# Nanobody variants against an Actinomycetes tetratricopeptide repeat protein

The target was a tetratricopeptide repeat protein from Actinomycetes, or possibly one domain of it.

Target sequence: STLLSRANLASAYASAGRTAEAIPLYERTLTDSERILGPHHPDTLVTRDNLASLRGSDDGVPADGSDQ

Starting nanobody, numbered sequentially rather than by an antibody scheme: QVQLVESGGGLVQPGGSLRLSCAASGFTSSEFRRSRVGWFRQAPGQGLEAVAAIFRSPGTTYYADSVKGRFTISRDNSKNTLYLQMNSLRAEDTAVYYCAANVRRYTTDLYYYDYWGQGTLVTVSS

All structures and binding effects described here, however plausible, were computed rather than measured.

## CDR2 beside the target's Asp49

The first step was R56P in CDR2, and my read was probably no real difference in affinity. The binder's Arg56 had hydrogen-bonded to target Ser53 and, through its backbone, to Asp49, whereas proline simply rested against Asp49. The pose shifted and binder Tyr106 gained a backbone hydrogen bond to target Ser11, perhaps offsetting the losses. The starting design remained the running best.

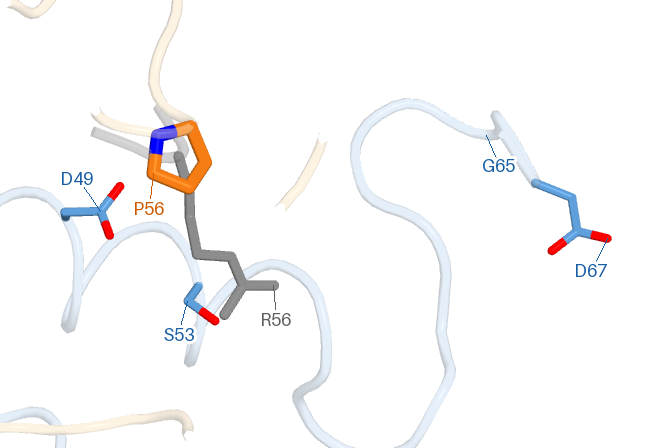
R56P, with the old side chain in gray, the new one in orange and target residues, including Asp49 and Ser53, in blue. Dashes in these pictures mark polar contacts in a single prediction; a bond that most other predictions lack is treated as absent in the text.

As a variant of the running best, T60I+V103L was a stronger predicted binder, and both mutations were carried forward. In CDR2, Thr60 had only grazed target Leu45, while isoleucine lay against Leu45, Arg48 and Asp49. Its larger, nonpolar side chain plausibly suited the leucine and the arginine's hydrocarbon stem. CDR3 position 103 made no lasting target contact before or after, though this step alone could not apportion the credit.

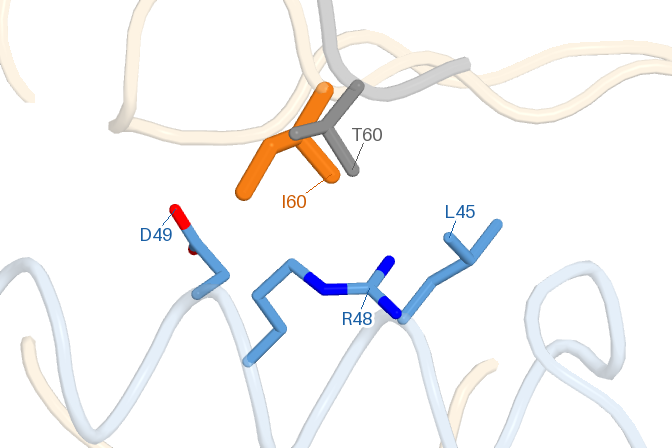
T60I beside target Leu45, Arg48 and Asp49.

## CDR2 and CDR3 across the target's helices

The expected effect of S57M+T108D on affinity was detrimental, so the pair was dropped. Methionine at CDR2 position 57 kept the backbone hydrogen bond to target Asp49 and reached Ala52, but lost serine's side-chain bond to Asp49. In CDR3, Asp108 stayed against target Ala7 and Asn8 while trading a hydrogen bond to Asn8 for one to Ser11. Either change could have been responsible.

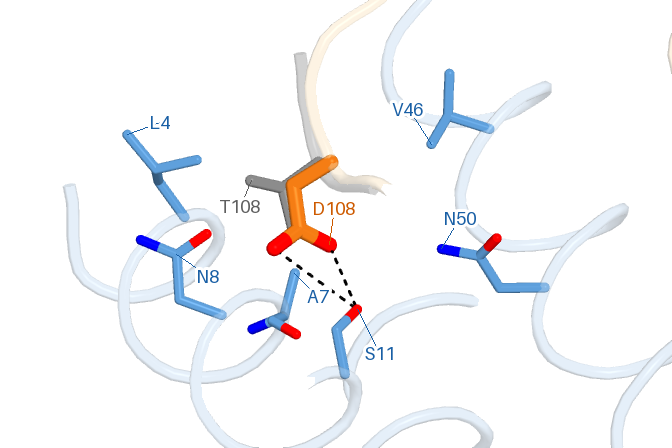
T108D among target residues including Ala7, Asn8 and Ser11.

I read F55K+Y106F as a probable large loss in affinity, and the running best stood. Phe55 in CDR2 had covered target Leu45, Val46 and Asp49, and Tyr106 in CDR3 had lain across target Ser11, Ala14, Asn50, Ser53 and Leu54. The variant could not be placed reliably, so its contacts were unknown. A charge beside nonpolar residues and a missing hydroxyl were both possible causes.

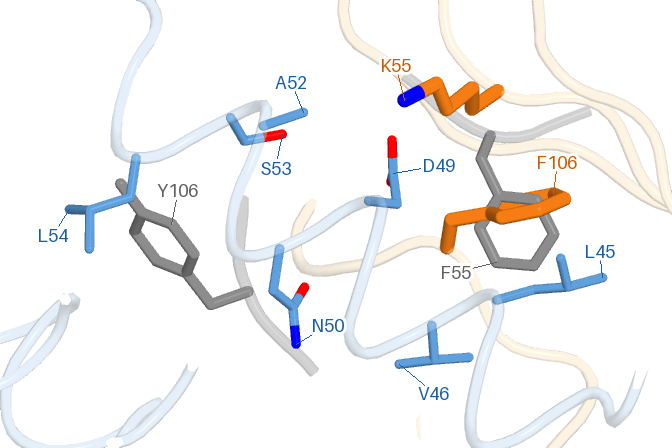
F55K+Y106F laid onto the earlier design's pose, near target Leu45, Val46, Asn50 and Leu54.

The single mutation Y106D gave a far weaker predicted binder than the running best and was discarded. No dependable pose emerged. A short, charged aspartate presumably could not replace an aromatic ring spanning the target from Ala14 to Leu54.

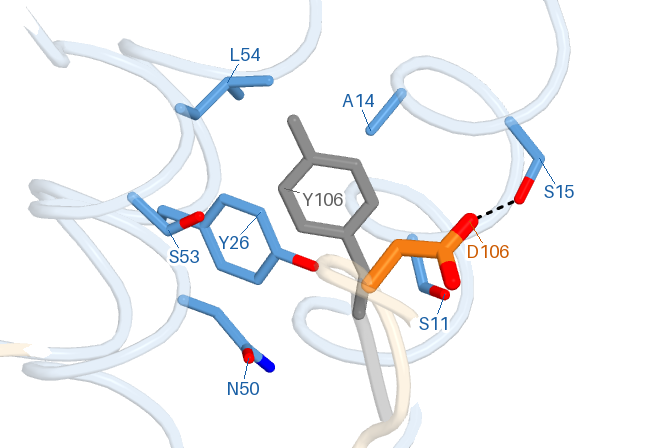
Y106D with target Ser11, Ala14, Asn50 and Leu54.

For F55N, the modelled effect on affinity was severely detrimental, and Phe55 stayed. The binding position was again uncertain, but a small polar amide would likely be poor cover for target Leu45 and Val46. That inference also fitted the earlier lysine variant.

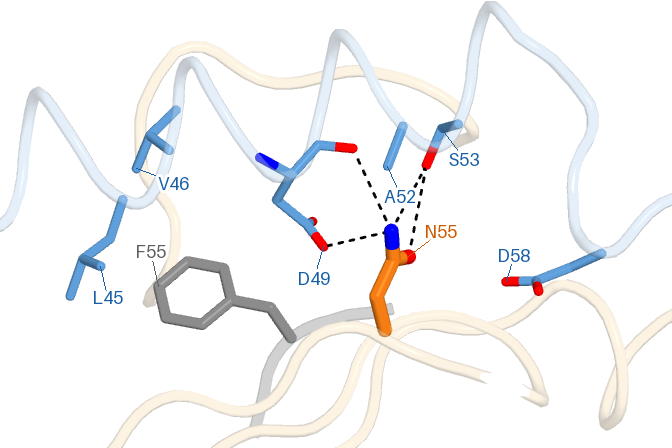
F55N facing target Leu45, Val46 and Asp49.

The next step repeated R56P, now alongside Ile60 and Leu103, and my read was probably a gain in affinity. Proline joined the running best. It again exchanged hydrogen bonds to target Asp49 and Ser53 for close contact with Asp49. Binder Ser57 also settled against that aspartate, while binder Tyr106 left target Ser53. Proline may have stiffened CDR2 in a useful shape, and the contrast with the first step suggested that its value depended on the surrounding sequence.

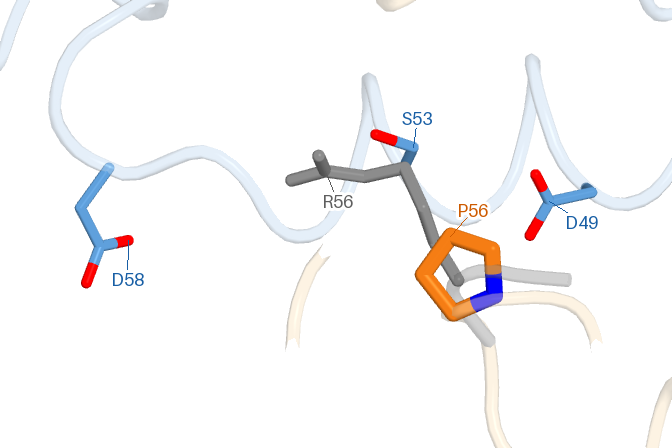
R56P near target Asp49, Ser53 and Asp58.

## The binder's tyrosines and their neighbors

Compared with the running best, Y62F was predicted to bind more weakly and was not kept. Either ring at this CDR2 position lay against target Pro42 and Leu45, and binder Leu110 even gained contact with target Val46. The contacts did not explain why removing the hydroxyl hurt.

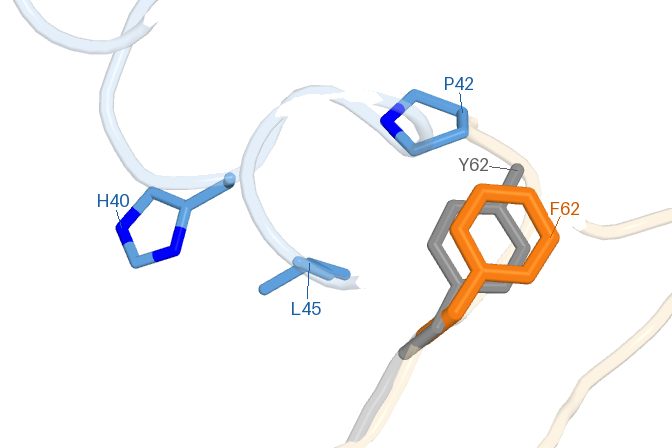
Y62F beside target His40, Pro42 and Leu45.

The computed effect of R36K+Y106F on affinity was strongly detrimental, and neither mutation was retained. In CDR1, lysine lost Arg36's faint contact with target Val46. Phe106 preserved tyrosine's contacts, including the backbone hydrogen bond to target Ser11. Elsewhere, binder Pro56 left target Asp49, and binder Ser30 gained a hydrogen bond to target Asp67. These modest changes did not account for so large a drop, and neither mutation could be blamed alone.

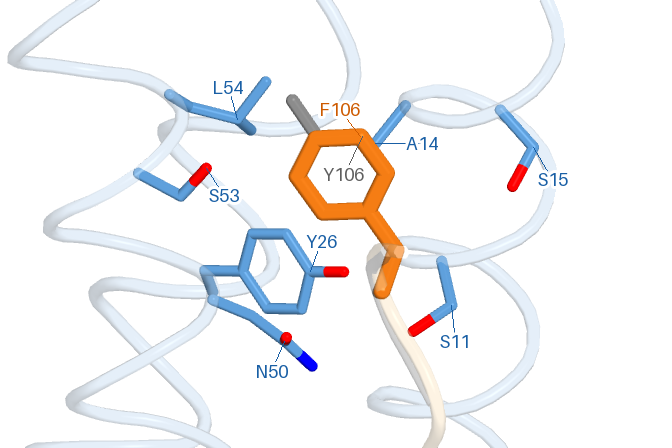
Y106F among target residues including Ser11, Ala14, Tyr26 and Leu54.

My read on T61K+T107I was probably no real change in affinity, leaving the running best as it was. CDR2 position 61 only brushed target Leu45 with either side chain. CDR3 position 107 kept its hydrogen bond to target Asn50, made through the backbone, which may explain why isoleucine was tolerated.

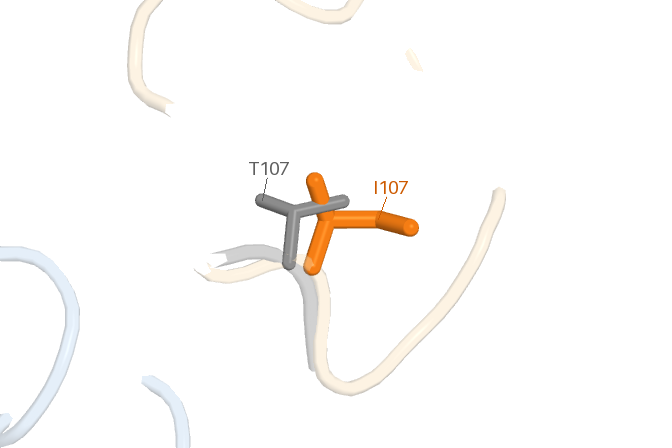
T107I, with no target residue near enough to be drawn.

## CDR2 along the helix bearing Leu45 and Asp49

Reverting position 60 with I60T made a weaker predicted binder than the running best, so isoleucine stayed. Threonine only skimmed target Leu45 and Arg48 and no longer reached Asp49. Binder Ser57 also fitted less closely against that aspartate, and a new backbone hydrogen bond from binder Tyr106 to target Asn50 apparently did not compensate. With Leu103 unchanged, this step showed that Ile60 contributed in its own right.

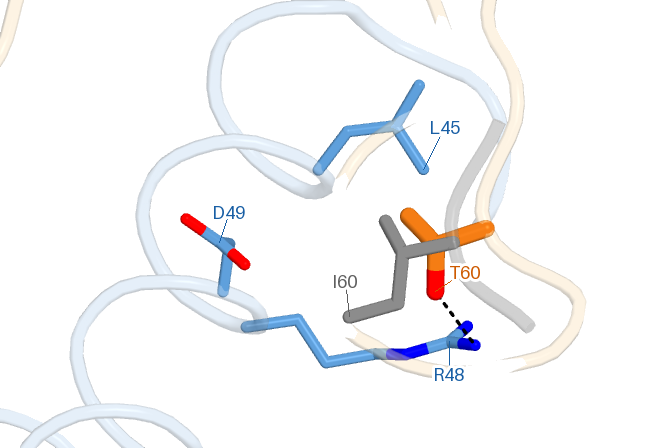
I60T next to target Leu45, Arg48 and Asp49.

S57V was expected to be highly detrimental to affinity and was rejected. Valine kept the backbone hydrogen bond to target Asp49 and touched Ala52, but had no hydroxyl for the side-chain bond. Binder Pro56 also lost contact with target Asp49, and Arg105 in CDR3 lost its hydrogen bonds to target Ser53, suggesting that the disturbance spread beyond CDR2.

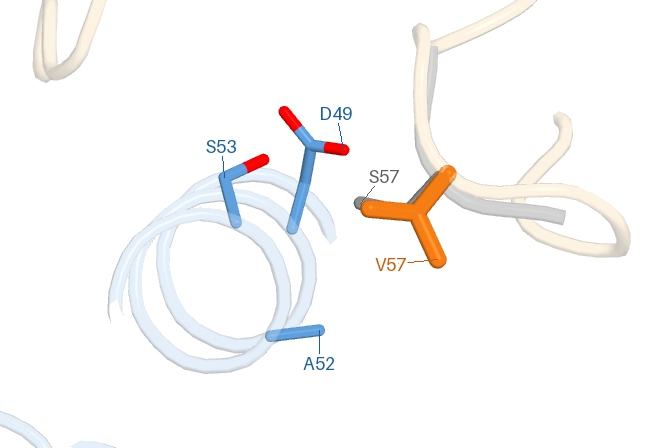
S57V with target Asp49, Ala52 and Ser53.

I read S57K as probably a large loss in affinity, and serine was retained. Lysine made only glancing contact with Asp49, Ala52 and the target's own Ser57. The backbone and side-chain bonds to target Asp49 disappeared, as did binder Pro56's contact there. Methionine, valine and lysine all added bulk and removed the hydroxyl, so the site seemed to favor a small hydrogen-bond donor.

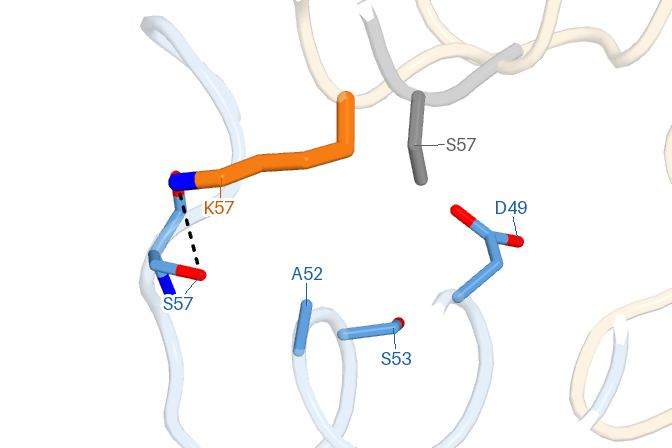
S57K in the binder, beside target Asp49, Ala52, Ser53 and Ser57.

## Around the target's Asn8, Ser53 and nonpolar patch

As a variant of the running best, T108R was a weaker modelled binder and was set aside. Arginine still touched and hydrogen-bonded to target Asn8, but gave up Ala7. Binder Pro56 lost contact with target Asp49, and binder Arg105 lost its bond to the backbone of target Ser53. Compact threonine may have fitted best because it combined the Ala7 contact with the Asn8 bond, which neither arginine nor aspartate managed.

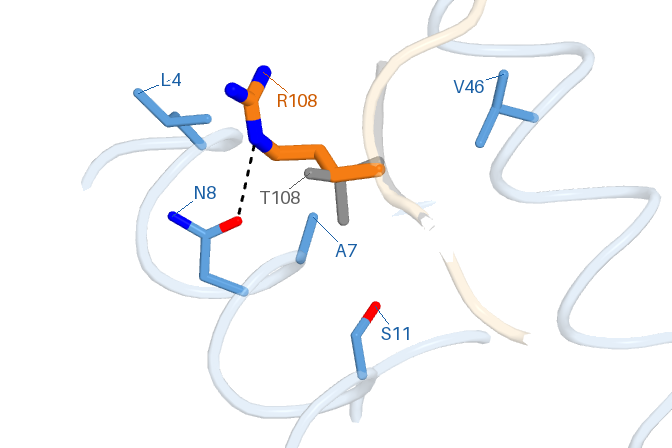
T108R near target Leu4, Ala7, Asn8 and Ser11.

The predicted effect of F55V+R105N on affinity was sharply detrimental, and the running best was unchanged. No trustworthy pose was obtained. Valine may have been too small to replace Phe55 over target Leu45 and Val46, or asparagine too short to reproduce Arg105's hydrogen bonds to target Ser53 and Ser57. The earlier F55N result made position 55 a suspect, without clearing position 105.

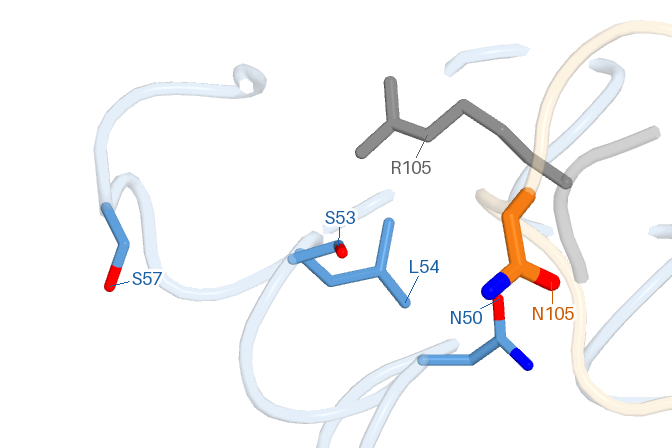
R105N with target Asn50, Ser53, Leu54 and Ser57.

For I60F+T61A, my read was probably a steep fall in affinity, and neither mutation went forward. This variant also lacked a reliable placement. A rigid phenyl ring may not have fitted where Ile60 met target Leu45, Arg48 and Asp49. Binder Thr61 had made little contact, although an effect of alanine on CDR2's shape could not be excluded.

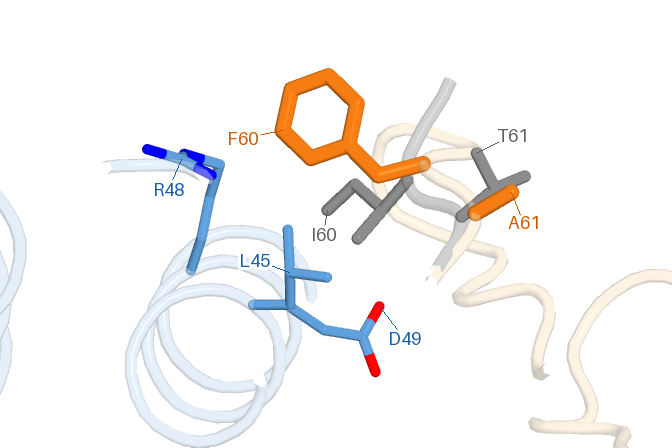
I60F+T61A beside target Leu45, Arg48 and Asp49.

L110F in CDR3 gave a stronger predicted binder than the running best and was adopted. Leucine had contacted target Pro42, and phenylalanine reached Val46 as well. The broader ring probably buried more of this nonpolar patch, outweighing the loss of binder Arg105's hydrogen bond to the backbone of target Ser53.

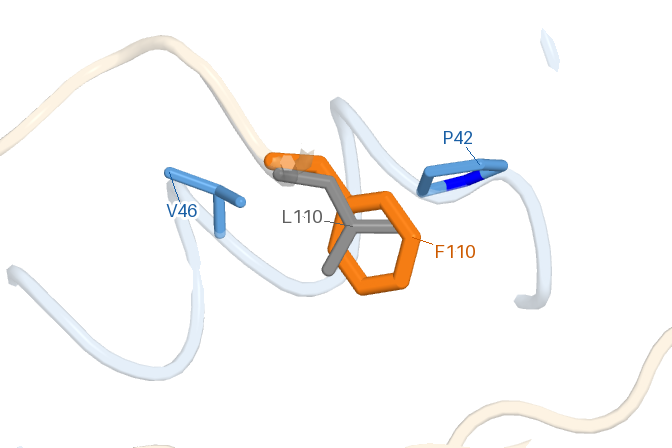
L110F with target Pro42 and Val46.

## The interface as a whole

The overall best design carried R56P+T60I+V103L+L110F and was predicted, with a confidently modelled interface, to bind far better than the start.

Its sequence: QVQLVESGGGLVQPGGSLRLSCAASGFTSSEFRRSRVGWFRQAPGQGLEAVAAIFPSPGITYYADSVKGRFTISRDNSKNTLYLQMNSLRAEDTAVYYCAANLRRYTTDFYYYDYWGQGTLVTVSS

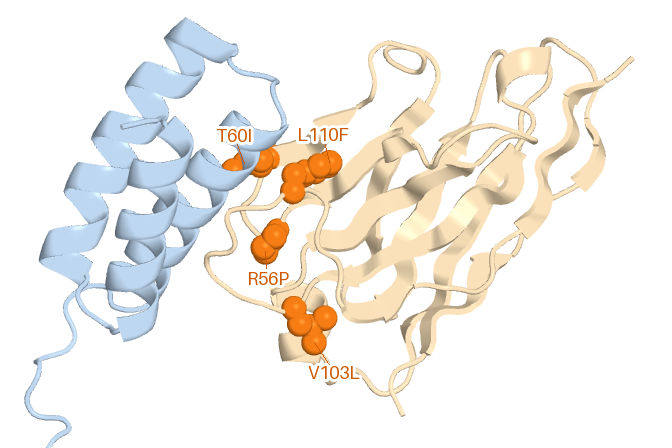
The final complex, with the target in pale blue, the binder in pale orange and side chains that differ from the start as orange spheres.

The predictions favored nonpolar cover for the target's Pro42, Leu45 and Val46, supplied by the binder's aromatic Phe55, Tyr62 and Phe110 and its branched Ile60. At target Asp49, they favored a small hydrogen-bonding serine at binder position 57 and, once Ile60 and Leu103 were present, proline at 56.

In CDR3, they favored Tyr106 lying across target Ser11, Ala14, Asn50 and Leu54, and a compact threonine at 108 against target Ala7 and Asn8. Binder Arg105 hydrogen-bonded to target Ser53, though its contribution was never isolated. Binder positions 61 and 107 tolerated lysine and isoleucine together.

The predictions argued against short polar or charged replacements for the binder's rings at 55 and 106, bulkier residues at 57, threonine at 60, arginine at 108 and removal of Tyr62's hydroxyl. Phenylalanine at 60 or 106 also looked risky, although each was tried only alongside another mutation.